# Fitting a helical minibinder to the methylase UbiE

A phenylalanine next to the N terminus of the target, the ubiquinone/menaquinone biosynthesis C-methylase UbiE, stood out at this site, surrounded by side chains from two helices of a 79-residue minibinder. All structures here were computed, and each reported effect rests on a prediction about the interface rather than on a measurement.

Target: MFRRFFQNTRKPEGFLGRMMLRTMNGGHTPLSNWALSLIRPAPDARVLDVGCGGGANIARLTKLCPNGFADGIDYSAESVAFSKKKNARSLGKRCNIRQGDVGALPYGDQTFNLVTAFETVYFWPDLGKAFHEILRVLKPGGQFLLVCEMDDVTNTTWTGLIDGMTIYSGEDLKARILQAGFASVRLERNQSCWIALLAEKRR

Starting binder: GLKNMTDKEVVKLLEKTLKALKAGDEEEADKLVKKIFEYLMIGKPSKKVRELLGVLVFLYVTNIEKAKKQAEKAIKELQ

Backbone model:
Amino acid sequence: MFRRFFQNTRKPEGFLGRMMLRTMNGGHTPLSNWALSLIRPAPDARVLDVGCGGGANIARLTKLCPNGFADGIDYSAESVAFSKKKNARSLGKRCNIRQGDVGALPYGDQTFNLVTAFETVYFWPDLGKAFHEILRVLKPGGQFLLVCEMDDVTNTTWTGLIDGMTIYSGEDLKARILQAGFASVRLERNQSCWIALLAEKRR
Amino acid sequence: GLKNMTDKEVVKLLEKTLKALKAGDEEEADKLVKKIFEYLMIGKPSKKVRELLGVLVFLYVTNIEKAKKQAEKAIKELQ
């Protein structure tokens, strides 16, 4: 049953809320279609999706880069298991999915052409550390795409329900990404008030 | 094609969901909330509708009494 599926994780209520929000919003097809339309990765790009959730965007990234490879990482073992099931056909050939922490990414320097993060920045305990790790694993000239449905810091609907959730304005995120050492950051906003930050590592 | 519901259609779905919750009809409530969840994954509701329905799905899992109140709130706000 739908309700029992989430309750069987035996996790604190705040953890359940974070998992549900990432599943609903990270898998949100209109959000991902819009955000991915803002970039044009090479067909053979090596891509990392941070906070990959249920793996919907891993599937989209393997299609977007038909000769490439997509890595996914999430701190939740449950999310990793879901993502592996969703991407089972591609697993080992076109994608790989692992449990890990954005503050200590288990990848070498200059590995990826593109790093994406959909609806997950709200749950990062240390933005500076995360952005430094993302910069480290990007190749020179590589791109970071950060996507949020929410950037109104006065909205307490979800932050009042989910412990450890912080909403950042797009302007604050842009400033912090620049401070981490990215060469440029562009903030895009659509009619739904969704934001995307496109950052580039210097060549 | 995207499947978008009008506010009137959303209200009808919410009324059925609230009725099931109040009756303690777990099987029907589970079916209806799953339908709302699937709409949130694929559809393109307004920001207001998406937030109201998302909070309802969350509360259905975590606190059914608050889920009843959220369904009532959503019905009132969308009429």
């Amino acid at each position: 049953m739908f309700r029992r599926f989430f309750q069987n994780t035996r996790k604190p209520e705040g953890f359940l809320g974070r998992m549900m929000l990432r599943t609903m919003n990270g898998g949100h097809t209109p959000l991902s279609n819009w955000a991915l339309s803002l970039i044009r990765p090479a067909p053979d790009a090596r891509v990392l999706d941070v906070g990959c959730g249920g793996g919907a965007n891993i599937a989209r990234l393997t299609k977007l880069c038909p000769n490439g490879f997509a890595d996914g990482i999430d701190y939740s073992a449950e999310s990793v298991a879901f993502s592996k099931k969703k991407n089972a056909r591609s697993l080992g050939k076109r994608c790989n999915i692992r449990q890990g922490d954005v503050g200590a990414l288990p990848y070498g320097d200059q590995t990826f052409n593109l790093v994406t993060a959909f609806e997950t920045v709200y749950f990062w305990p240390d933005l500076g550390k995360a952005f430094h790790e993302i910069l480290r694993v990007l190749k020179p000239g590589g791109q970071f795409l950060l996507v949020c449905e929410m950037d109104d810091v006065t909205n307490t609907t979800w932050t009042g329900l989910i412990d450890g959730m912080t909403i950042y304005s797009g302007e604050d995120l842009k400033a912090r990404i620049l401070q981490a050492g990215f060469a440029s950051v562009r903030l895009e906003r659509n009619q739904s008030c969704w934001i995307a930050l496109l950052a580039e590592k210097r060549r | 094609g995207l499947k978008n519901m009008t506010d009137k259609e959303v209200v009808k779905l919410l009324e059925k969901t609230l009725k099931a919750l109040k009756a303690g009809d777990e099987e029907e409530a589970d079916k209806l909330v799953k339908k709302i969840f699937e709409y949130l994954m694929i559809g393109k509701p307004s920001k207001k509708v998406r937030e109201l329905l998302g909070v309802l799905v969350f509360l259905y899992v975590t606190n059914i009494e608050k889920a009843k109140k959220q369904a009532e709130k959503a019905i009132k706000e969308l009429q």

Each variant carried one change to the parent, meaning the best design up to that point, and replaced it only by ranking higher.

## The Trp158 patch and the target's N terminus

Benchmarked against the parent, the Phe58Trp variant ranked lower for predicted binding. Phe58, on binder helix 3, had rested against the target's Gly17, Trp158 and Leu161. The variant could not be placed reliably, so its contacts were unknown, but the larger indole may have fitted that space poorly.

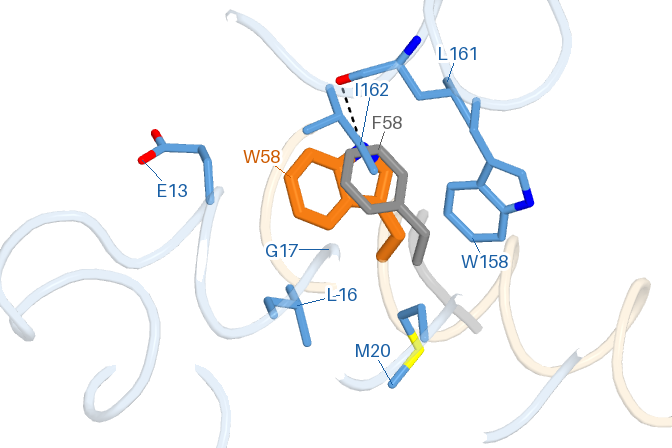
Phe58Trp, with the old side chain in gray, the new one in orange, and target residues including Gly17, Trp158 and Leu161 in blue. The close-ups each come from a single predicted structure, whose polar contacts are dashed; the text counts only contacts that most of the models share.

The Asp30Asn variant's predicted affinity sank below the parent's. Asp30, on binder helix 2, had touched the target's Met1 and Phe2 and hydrogen-bonded to the backbone of Phe2 and Arg3. Asparagine gave no trustworthy pose despite its similar size, suggesting that the charged carboxylate was the better partner for those backbone NH groups.

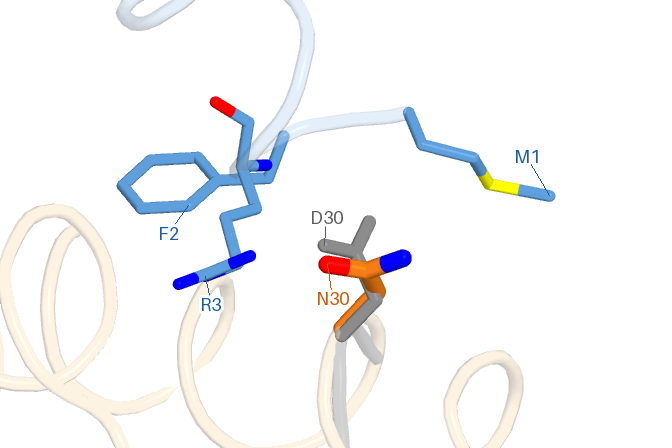
Asp30Asn laid onto the parent's pose, beside target Met1, Phe2 and Arg3.

Modeling suggested that, with Val55Phe, the binder lost much of its affinity. Val55 on helix 3 had sat against the target's Trp158 and Leu161, and the variant's binding mode was uncertain. A phenyl ring probably needed more room than those side chains left.

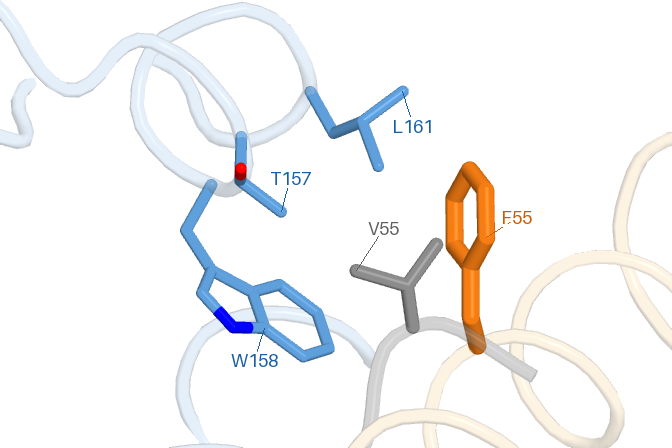
Val55Phe beside target Thr157, Trp158 and Leu161.

Incorporating Asp30Leu was predicted to reduce affinity sharply. No dependable complex emerged. Leucine branches much as aspartate does, but its side chain cannot hydrogen-bond to the backbone of the target's Phe2 and Arg3, which likely accounted for the drop.

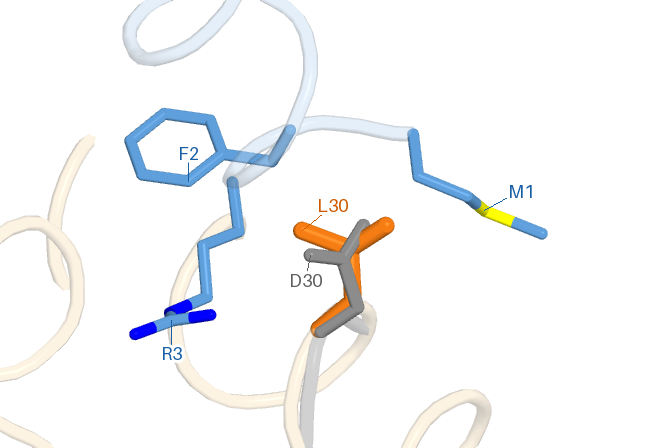
Asp30Leu overlaid on the parent's pose, with target Met1, Phe2 and Arg3.

The Gly54Val variant ranked far below the parent for predicted binding. Gly54 on helix 3 had only grazed the target's Met24 and Trp158, which could look like a gap waiting to be filled. Valine left the docking unresolved, so the lack of a side chain may have been what let the helix lie close.

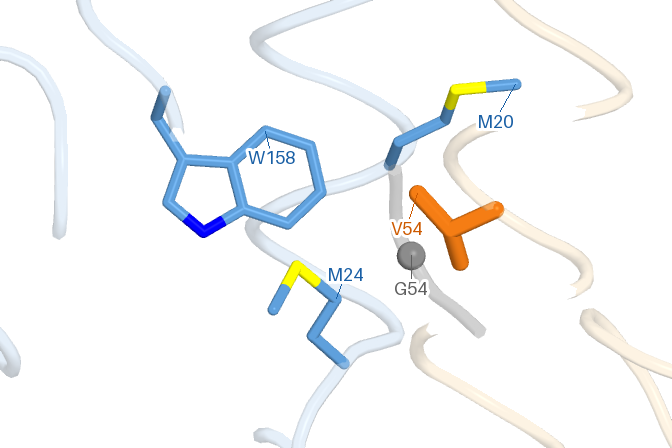
Gly54Val among target Met20, Met24 and Trp158.

## Around the target's Met24 and Phe2

The Leu40Trp variant's expected affinity stayed about level with the parent's. Leu40 on helix 2 had scarcely reached the target's Met24 and His28, whereas tryptophan lay against Met24 and Asn25. Among other shifts, binder Met41 lost contact with Met24 and binder Arg50 lost its hydrogen bond to Asn25, so gains and losses may have cancelled.

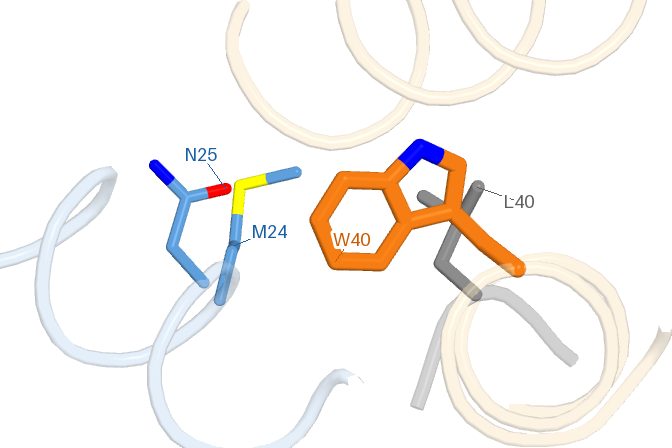
Leu40Trp next to target Met24 and Asn25.

With Asp30Val, the modeled binder lost a great deal of affinity. It had no well-defined position on the target. Valine, like leucine, offered nothing to replace the hydrogen bonds to the N-terminal backbone, and its beta branching is also less comfortable in a helix.

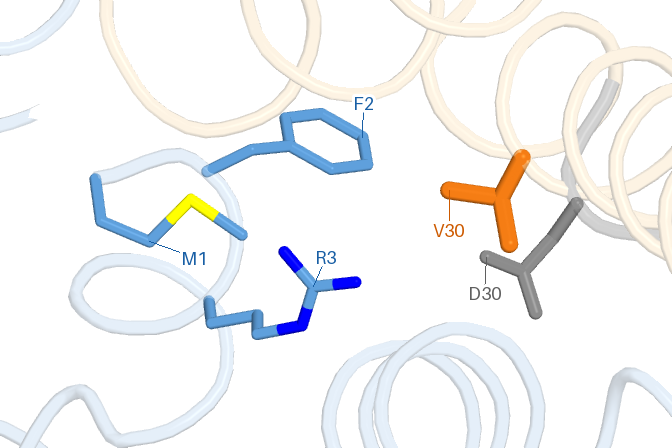
Asp30Val next to target Met1, Phe2 and Arg3.

Incorporating Tyr60Val left predicted affinity essentially unaltered. Tyr60 on helix 3 had contacted the target's Phe2 and Arg3, with a hydrogen bond from its backbone to Arg3. Valine kept only the packing against Arg3. Binder Lys34 also left Phe2 and binder Val61 lost its backbone bond to Arg3, but a new salt bridge from binder Glu26 to target Arg4 perhaps compensated.

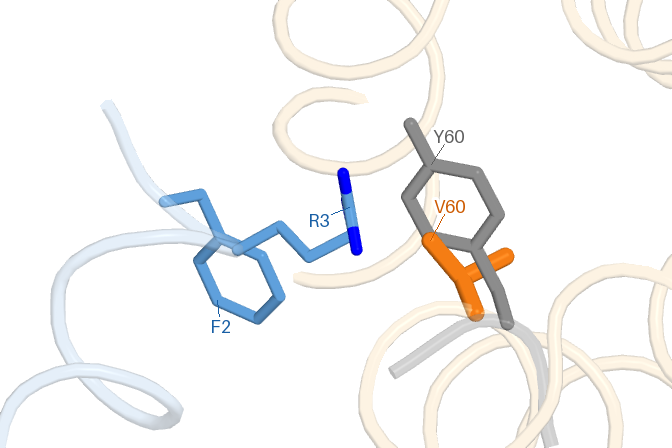
Tyr60Val with target Phe2 and Arg3.

Set against the parent, Val33Tyr ranked about equally for predicted binding. Val33 on helix 2 had packed against the target's Phe2, which tyrosine merely brushed. Binder Asp30 lost its Phe2 contact and its backbone hydrogen bonds, while the Glu26 bridge to target Arg4 appeared again. Given the cost of replacing Asp30, these contacts did not readily explain the tie.

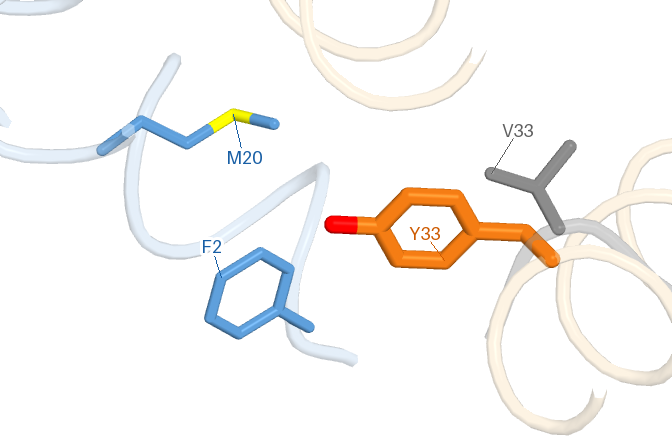
Val33Tyr with target Phe2 and Met20.

## Binder helices 2 and 3 along the site

The Phe58Arg variant's computed affinity fell far below that of the parent, which was still the starting design. No reliable pose replaced the ring's contacts with the target's Gly17, Trp158 and Leu161. Burying a charge in such nonpolar surroundings was probably costlier than accommodating tryptophan had been.

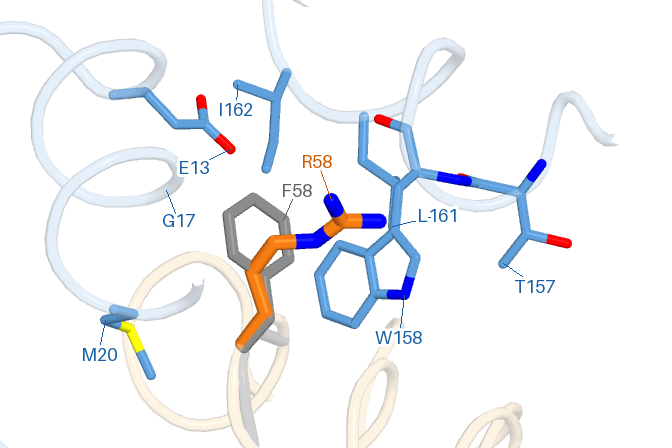
Phe58Arg laid onto the parent's pose, near target Gly17, Met20, Trp158 and Leu161.

Modeling suggested that, upon Met41Lys, the binder gained affinity, and this variant became the parent. Met41 on helix 2 had leaned on the target's Met24 and Gly27 and shared a backbone-to-backbone hydrogen bond with Thr29. Lysine retained only that bond, and binder Val61 lost its backbone bond to target Arg3. The contacts did not explain the gain, though lysine may have suited a partly exposed position.

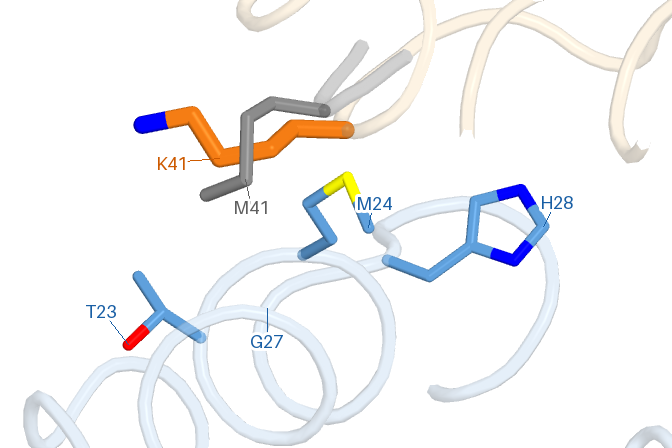
Met41Lys near target Thr23, Met24, Gly27 and His28.

Adding Leu40Arg was predicted to boost affinity greatly, and it was carried forward with Lys41. Where leucine had made only glancing contact, arginine hydrogen-bonded to the target's Asn25. Binder Phe58 also reached target Ile162, while binder Arg50 stopped packing against target Glu149 but kept their salt bridge. A long side chain tipped with hydrogen-bond donors seemed well matched to this polar spot.

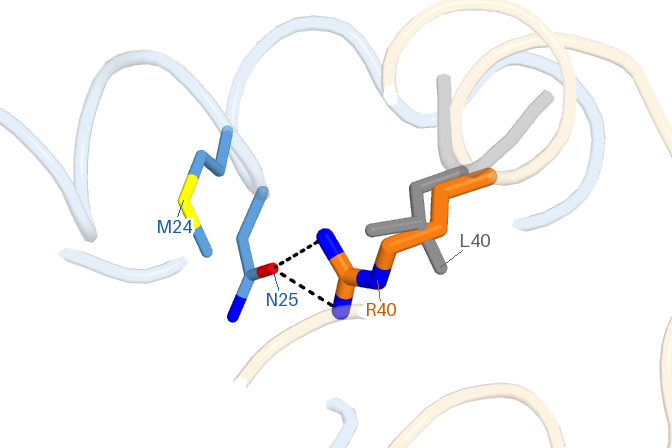
Leu40Arg beside target Met24 and Asn25.

Benchmarked against this new parent, Arg40Asn ranked far lower for predicted binding. Asparagine settled against the target's Met24 and made no hydrogen bond to Asn25. Polarity alone was apparently insufficient without arginine's reach, its charge, or both.

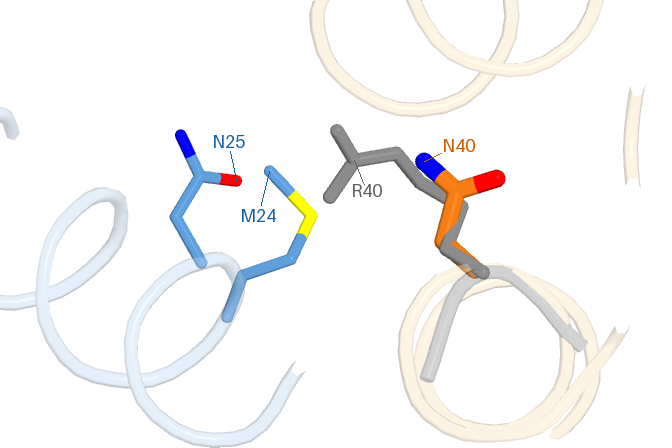
Arg40Asn beside target Met24 and Asn25.

The Val55Ile variant's expected affinity dropped below the parent's. Isoleucine stayed on the target's Trp158 but traded Leu161 for Thr157. Binder Glu51 lost its hydrogen bond to target Asn155, although the Glu26 bridge to target Arg4 formed. Together with the phenylalanine result, this suggested that even one extra carbon disturbed the local fit.

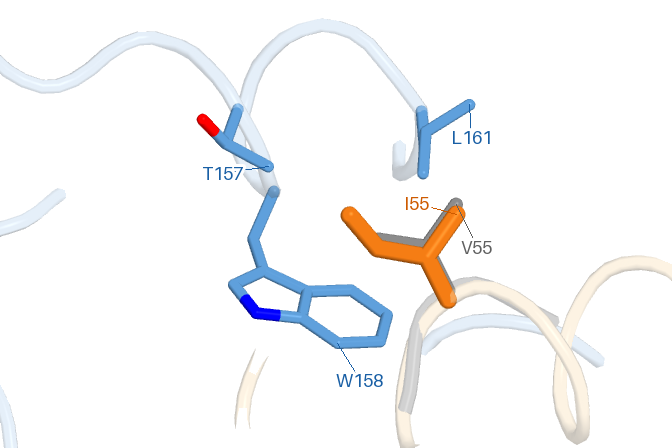
Val55Ile with target Thr157, Trp158 and Leu161.

When Asp30Leu was made in the parent carrying Arg40 and Lys41, modeling again indicated a large loss of affinity. The binder once more lacked a credible placement. The gains farther along helix 2 apparently could not make up for losing aspartate's bonds to the target's N-terminal backbone.

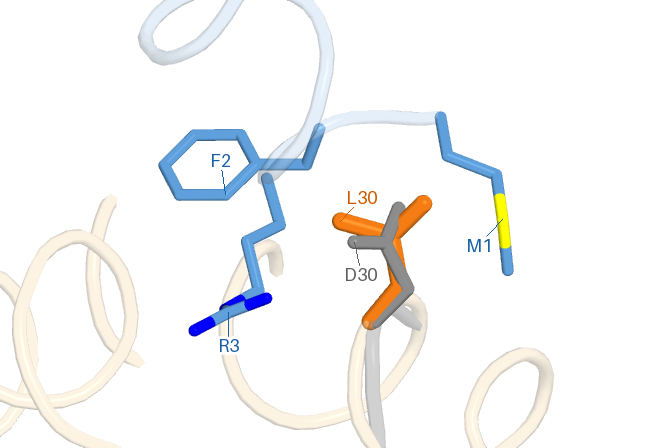
Asp30Leu superimposed on the parent's pose, near target Met1, Phe2 and Arg3.

## What this UbiE surface wants from a binder

The best design overall combined Leu40Arg and Met41Lys. It ranked far above the starting binder for predicted binding, with a confidently modeled interface.

Final binder: GLKNMTDKEVVKLLEKTLKALKAGDEEEADKLVKKIFEYRKIGKPSKKVRELLGVLVFLYVTNIEKAKKQAEKAIKELQ

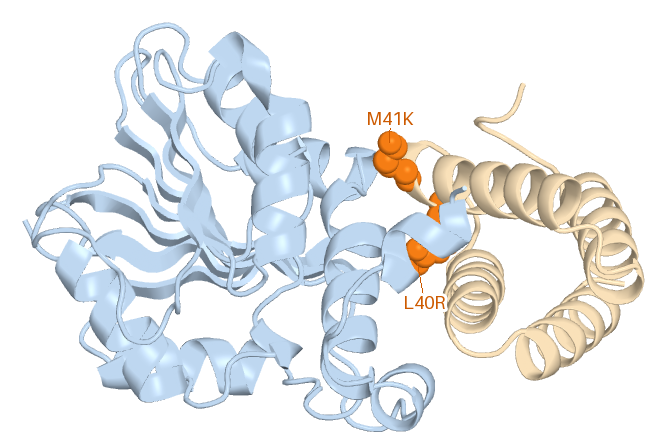
The whole final complex, with the target pale blue, the binder pale orange, and the Leu40Arg and Met41Lys side chains as orange spheres.

The predictions favored aspartate at binder position 30, accepting hydrogen bonds from the backbone of the target's Phe2 and Arg3. On helix 3 they favored a closely sized nonpolar face toward the target's Trp158 and its neighbors: glycine at 54, valine at 55 and phenylalanine at 58. On helix 2 they preferred arginine at 40, reaching the target's Asn25, and lysine at 41, for less clear reasons.

Binder positions 33 and 60 each tolerated the one replacement tried, despite bordering the target's Phe2. Binder Phe37, Val57 and Val61 supplied further nonpolar packing, and Arg50 and Glu51 polar contacts, but their preferences went untested.

The predictions argued against neutral replacements at 30, especially hydrophobic ones, against added bulk at 54, 55 or 58, against a positive charge at 58, and against shortening Arg40 to asparagine.